# Chemistry at a Loop Between Two Helices: A Nanobody Against FlgN

The target is the flagellar export chaperone FlgN from a member of the Planctomycetota. The site is a loop between two helices, with the start of the chain close by. Its surface mixes methionine and alanine side chains, exposed backbone and acidic groups. A binder must therefore cover greasy patches, satisfy polar backbone and answer negative charge, all within a small area. The binder here is a nanobody, which meets the target mainly through its three variable loops, CDR1, CDR2 and CDR3.

All structures and binding outcomes described here are computed predictions; none has been measured in a laboratory.

Target sequence: MTPARMDSKVDALVAALDEDIRHTESTLSQLDALRGLIIKRDDAALEELLHGLKQEAESRAAAARRREAIRKDLADEMGCDLGAMTLSALKDALSGPRRQAVADRQMRLRSLIDHLKREYALTSALVADCARFNRSLMRAFFGLDAKGQTTYSARGAARHQADAALVNLHY
Starting nanobody sequence: DVQLVESGGGLVQPGGSLRLSCAASESILSGKANAWYRQGPGEQRELVAVIMKGGSTNYADSVKGRFTISRDNAKNMVYLLMSNLRPEDTAVYYCNRWNAPPWGQGTQVTVSS

Residues are numbered sequentially along each chain. The starting nanobody is the first template; a mutant replaces it only when its predicted binding is better.

## CDR2 and the target's first residues

The first mutant combines Asn34Val in CDR1 with Met52Phe and Ser56Ile in CDR2. It is a better predicted binder than the starting design and becomes the template. Residue 34 has no steady target contact before or after. Phe52 covers target Met78 and Ala93, just as Met52 does. The visible change is at 56, where serine touches nothing steadily but isoleucine reaches target Met1, Thr2, Pro3 and Met6. Added apolar contact probably helps, though the three mutations are not separated.

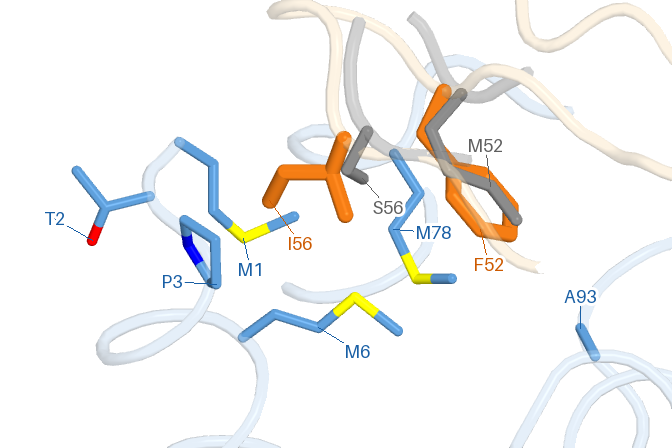
Met52Phe and Ser56Ile beside target Met1, Thr2, Pro3, Met6, Met78 and Ala93; old side chains are gray, new ones orange and target residues blue. Dashes in these pictures mark polar contacts in a single prediction; the description keeps to bonds found in a majority of the models.

## CDR3 position 99 and the Ala84 backbone

Gly54Arg in CDR2 and Asn99Asp in CDR3 come next, and together they greatly reduce predicted binding, so the template stays. In the template, Gly54 only grazes target Met1, while the Asn99 side chain hydrogen-bonds to the backbone of target Ala84 and rests against Ala89. The model gives no reliable placement for the double mutant. Asp99 may suffer from bringing negative charge to a site that already holds target Asp81, but Arg54 could equally be at fault.

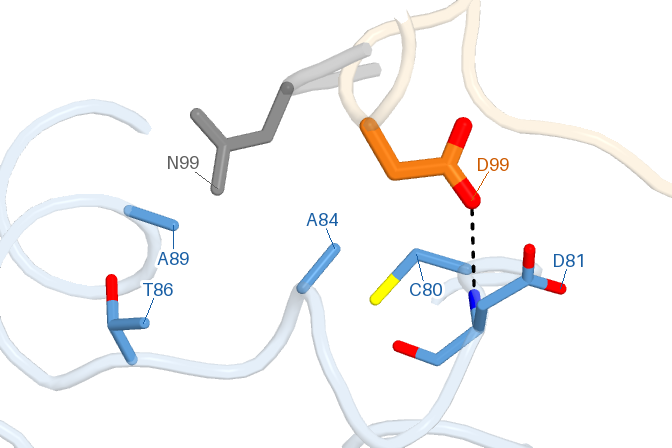
Asn99Asp, with target Cys80, Asp81, Ala84, Thr86 and Ala89.

Asn99Tyr, tested alone, is a poorer predicted binder than the template and is not kept. Tyr99 still touches target Ala89 and gains a hydrogen bond to Asp92, but the bond to the Ala84 backbone disappears. Elsewhere, binder Asn58 gains hydrogen bonds to the backbone of target Asp92 and Leu94, while Trp98 loses Leu90. The larger side chain seems to exchange a well-fitted polar contact for others that do not make up for it.

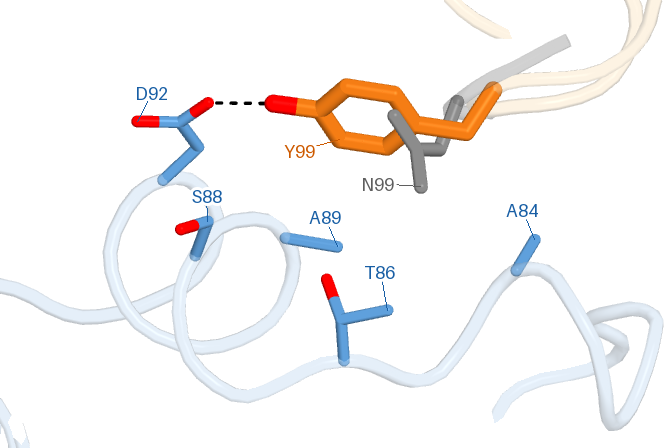
Asn99Tyr, with target Ala84, Thr86, Ser88, Ala89 and Asp92.

## CDR1 and CDR2 around the loop

Three CDR2 mutations, Phe52Ser, Ile56His and Asn58His, make a far poorer predicted binder, and the template is unchanged. There, Phe52 lies against target Met78 and Ala93, Ile56 covers Met1, Thr2, Pro3 and Met6, and Asn58 both touches Ala93 and hydrogen-bonds to its backbone. With the mutations, the model finds no dependable arrangement. Two of the three replace apolar side chains with polar ones at greasy contacts, a likely cost, but the shares cannot be divided.

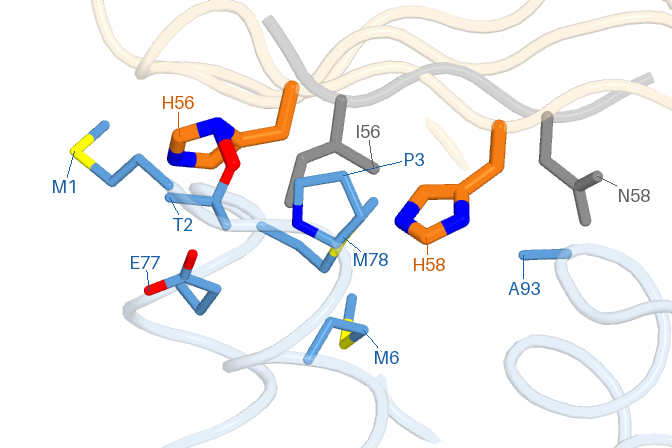
Ile56His and Asn58His, with target Met1, Thr2, Pro3, Met6, Glu77, Met78 and Ala93.

In CDR1, Ala33Tyr by itself leaves predicted binding greatly reduced, and the template remains. Ala33 pairs with target Gly79, backbone to backbone, so its small side chain matters mainly for the room it leaves. Tyrosine's bulk probably crowds this close approach; the mutant has no trustworthy modelled pose.

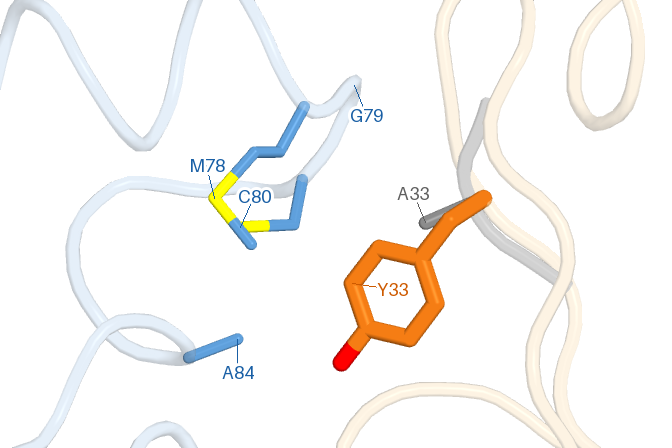
Ala33Tyr, laid onto the template's pose, with target Met78, Gly79, Cys80 and Ala84.

Ala33Gly is then paired with Asn58Tyr in CDR2. This mutant too is a far poorer predicted binder, and the template holds. Glycine could in principle keep the backbone bond to target Gly79, though it is more flexible than alanine. Tyrosine replaces the compact amide that serves the Ala93 backbone. Either change could be responsible, and the model offers no firm pose to decide between them.

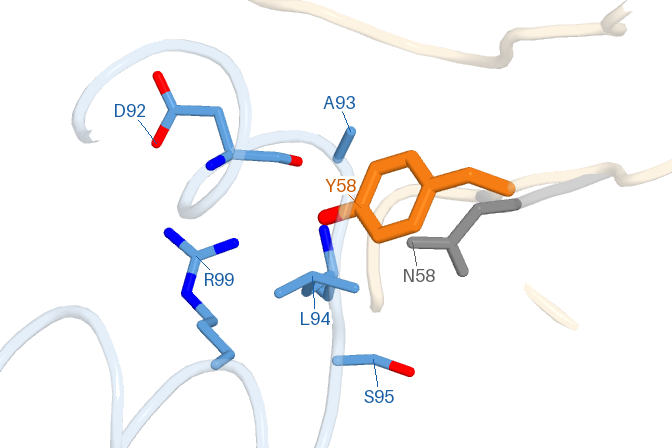
Asn58Tyr, laid onto the template's pose, with target Asp92, Ala93, Leu94, Ser95 and Arg99.

Phe52Met and Lys53Tyr in CDR2 join Trp98Met in CDR3, and predicted binding is again greatly reduced; the template stays. In the template, Lys53 bonds through its backbone to that of target Met78 and lies along Glu77, Met78 and Gly79. Trp98 spans Met78, Cys80, Met85, Ala89, Leu90 and Ala93. Replacing both aromatic residues with flexible methionines may weaken the apolar core, but Lys53Tyr changes at the same time, and the new contacts cannot be read.

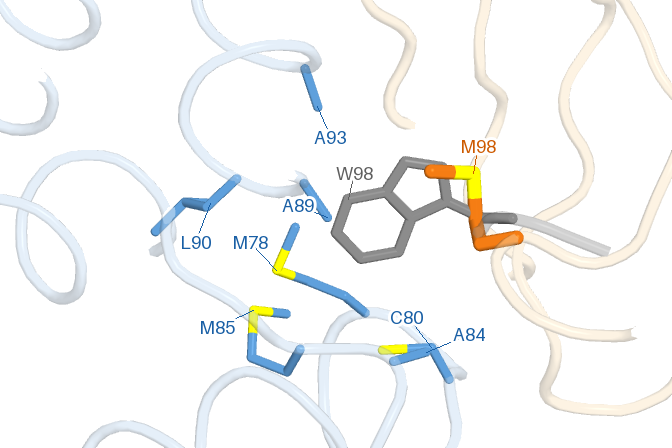
Trp98Met, laid onto the template's pose, with target Met78, Cys80, Ala84, Met85, Ala89, Leu90 and Ala93.

Gly31Lys in CDR1 with Asn58Asp in CDR2 is another far poorer predicted binder, leaving the template in place. Gly31 makes only a marginal contact with target Gly79, whereas Asn58 bonds to the Ala93 backbone. Asp58 would bring negative charge near target Asp92, a plausible source of repulsion. The pair is not separated, and its pose is uncertain.

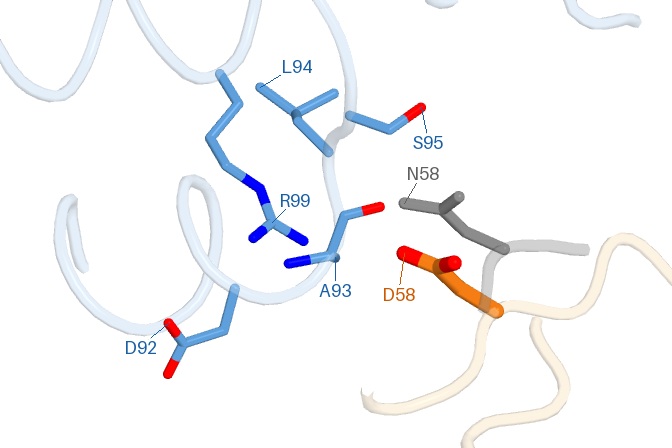
Asn58Asp, with target Asp92, Ala93, Leu94, Ser95 and Arg99.

Gly54Phe, a single CDR2 mutation, is a poorer predicted binder, so glycine stays in the template. Phe54 does settle against target Met1, but Ile56 loses its own contact there. Asn58 also gains hydrogen bonds to the backbone of Asp92 and Leu94. The bulky ring appears to displace a neighbor more than it extends the interface.

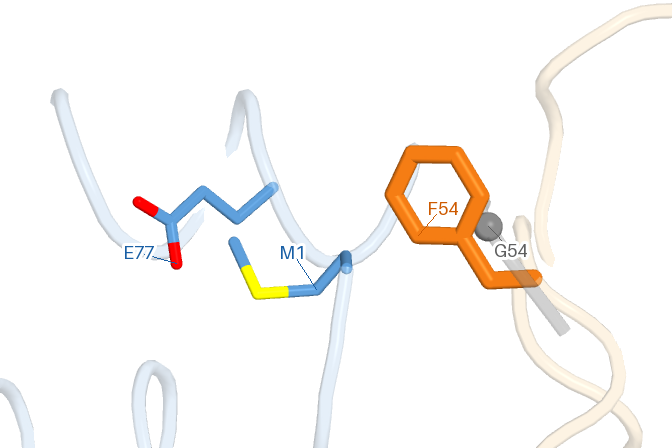
Gly54Phe, with target Met1 and Glu77.

## CDR3 and the apolar center

Gly54Ser in CDR2 is combined with Trp98Leu and Asn99Ile in CDR3, and the result is a far poorer predicted binder; the template is retained. Leucine gives up the broad aromatic surface of Trp98, and isoleucine cannot make Asn99's side-chain hydrogen bond to the Ala84 backbone. That lost bond is a reasonable suspect, but no single mutation can be blamed, and no stable pose emerges.

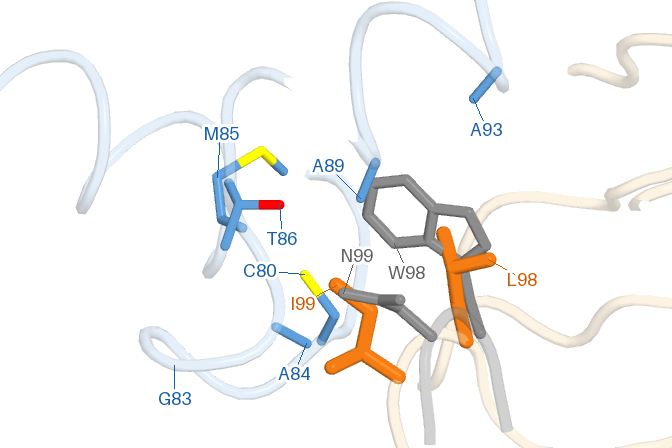
Trp98Leu and Asn99Ile, laid onto the template's pose, with target Cys80, Gly83, Ala84, Met85, Thr86, Ala89 and Ala93.

Trp98Phe alone is a better predicted binder and becomes the new template. Phe98 touches fewer target residues than tryptophan, keeping Cys80, Ala89 and Ala93 but losing Met78, Met85 and Leu90. Meanwhile, Phe52 gains contact with Cys80, and Asn58 gains a hydrogen bond to Ser95. A smaller ring that stays aromatic may let its neighbors settle better.

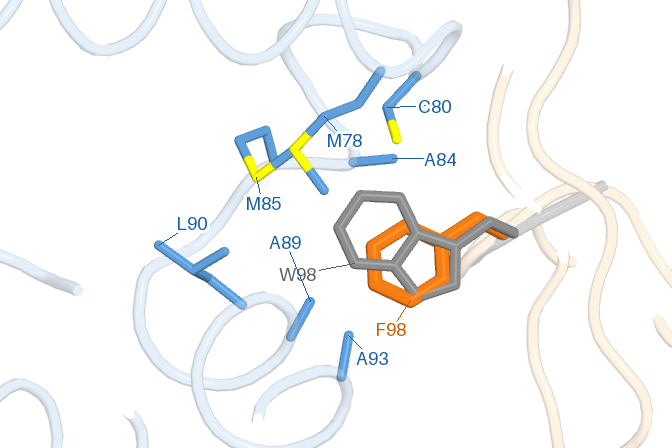
Trp98Phe, with target Met78, Cys80, Ala84, Met85, Ala89, Leu90 and Ala93.

## The charged contact at Asp81

Lys32Arg in CDR1 and Arg97Lys in CDR3 swap two positive residues, and together they give a poorer predicted binder, so the template is kept. Both original residues form salt bridges with target Asp81. Arg32 preserves its bridge, but Lys97 is left with only a slight contact. Phe52 gains Ala93 while framework Leu47 loses it. Positive charge alone seems insufficient at 97, although the mutations are not tested apart.

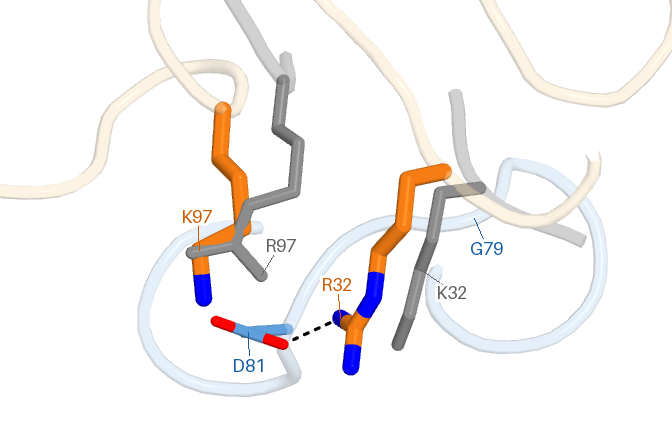
Lys32Arg and Arg97Lys, with target Gly79 and Asp81.

## Loop positions 55 and 101

Gly55Asp in CDR2 and Pro101Asp in CDR3 yield a better predicted binder, and both enter the template. Neither position has a steady target contact before or after, so the contacts do not explain the gain or show which mutation matters.

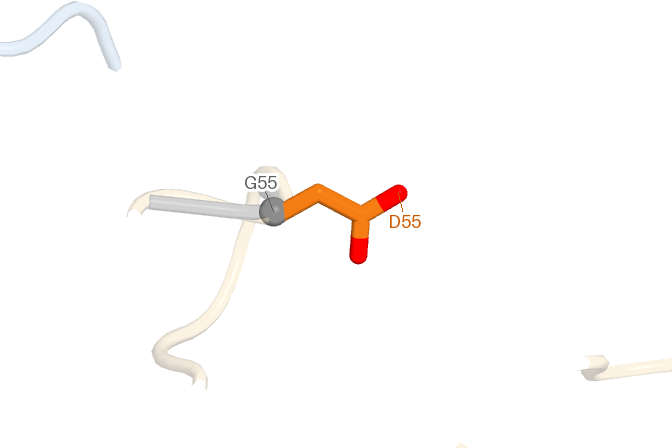
Gly55Asp in CDR2, with no target residue close enough to be drawn.

## The aromatic pair and its neighbors

Phe52Pro and Lys53Thr in CDR2, with Asn99Ile in CDR3, make a far poorer predicted binder; the template stands. Phe52 now lies against target Met6, Met78 and Cys80, Lys53 holds the Met78 backbone, and Asn99 serves Ala84. Proline's rigid ring may disturb the loop, but all three contacts are altered at once and no reliable pose remains.

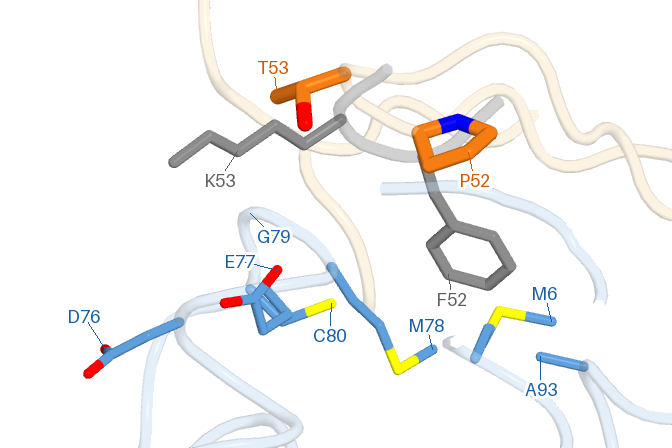
Phe52Pro and Lys53Thr, laid onto the template's pose, with target Met6, Asp76, Glu77, Met78, Gly79, Cys80 and Ala93.

With Phe52Tyr in CDR2 and Phe98Gln in CDR3, predicted binding is greatly reduced, and the template does not change. Phe98 covers target Cys80, Ala89 and Ala93, close to the surface held by Phe52. Both mutations add polar groups to this greasy region, which probably costs more than it returns; their effects remain entangled, and the pose is unclear.

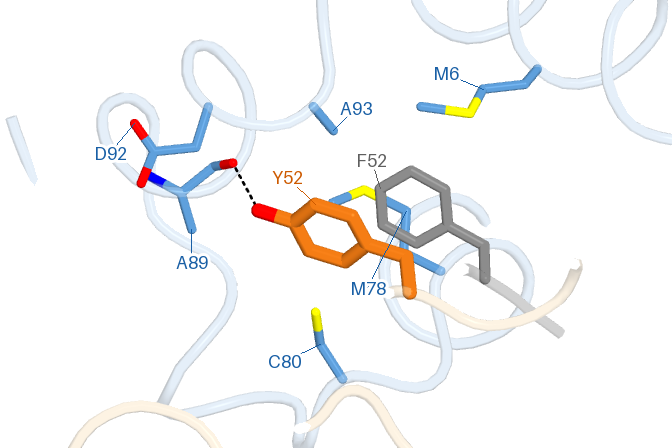
Phe52Tyr, with target Met6, Met78, Cys80, Ala89, Asp92 and Ala93.

Asn99Trp, on its own in CDR3, is a poorer predicted binder, and asparagine remains. Trp99 keeps target Ala89 but loses both the hydrogen bond to the Ala84 backbone and the contact with Ala84 itself. Asn58 gains contact with Ala93. As with tyrosine here, a large aromatic residue does not appear to replace the compact amide.

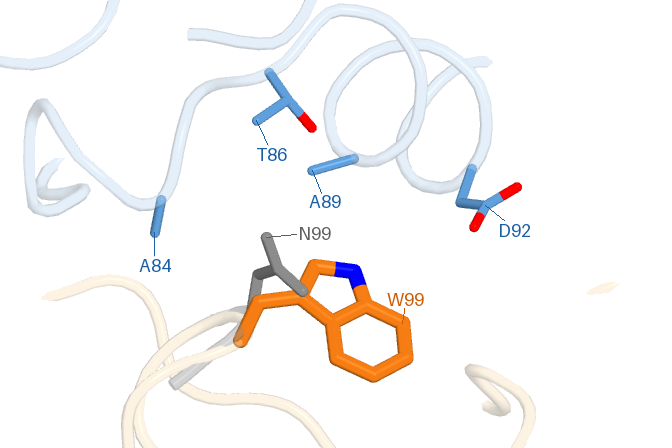
Asn99Trp, with target Ala84, Thr86, Ala89 and Asp92.

The best design overall is therefore the template carrying Asn34Val, Met52Phe, Gly55Asp, Ser56Ile, Trp98Phe and Pro101Asp. It is a far better predicted binder than the starting nanobody, with moderate confidence in its modelled interface.

Final nanobody sequence: DVQLVESGGGLVQPGGSLRLSCAASESILSGKAVAWYRQGPGEQRELVAVIFKGDITNYADSVKGRFTISRDNAKNMVYLLMSNLRPEDTAVYYCNRFNADPWGQGTQVTVSS

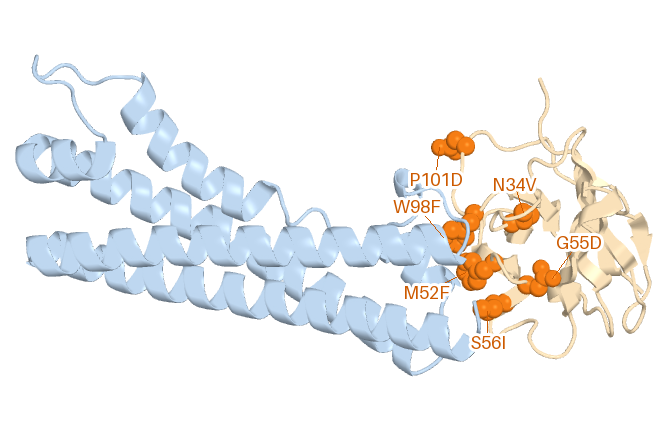
The whole final complex, with the target pale blue, the binder pale orange and the side chains that differ from the start shown as orange spheres.

## What this target wants from a binder

The predictions favor an apolar center built from Phe52 and Phe98 against target Met6, Met78, Cys80, Ala89 and Ala93. At 98, phenylalanine beats tryptophan in a direct comparison; the non-aromatic replacements fail only in combinations. Ile56 suits the greasy start of the target, though its benefit is never isolated.

Around this center, compact polar residues appear to fit best. Asn99 serves the Ala84 backbone, and tyrosine or tryptophan alone is poorer there. Asn58 serves the Ala93 backbone and Ser95; its replacements all fail, but always alongside other mutations. Arg97 and Lys32 answer Asp81, with arginine probably preferable at 97.

Space matters too. Ala33 needs to stay small beside Gly79, since tyrosine alone is far poorer, and Gly54 is better left without a bulky ring. Lys53 is best kept for now, as its replacements were tried only in company. The aspartates at 55 and 101 are favored as a pair, for reasons the contacts do not reveal. What to avoid, on these predictions, is bulk near Gly79, polar groups in the apolar center, and added negative charge near Asp81 and Asp92, the last being an inference from combined mutations.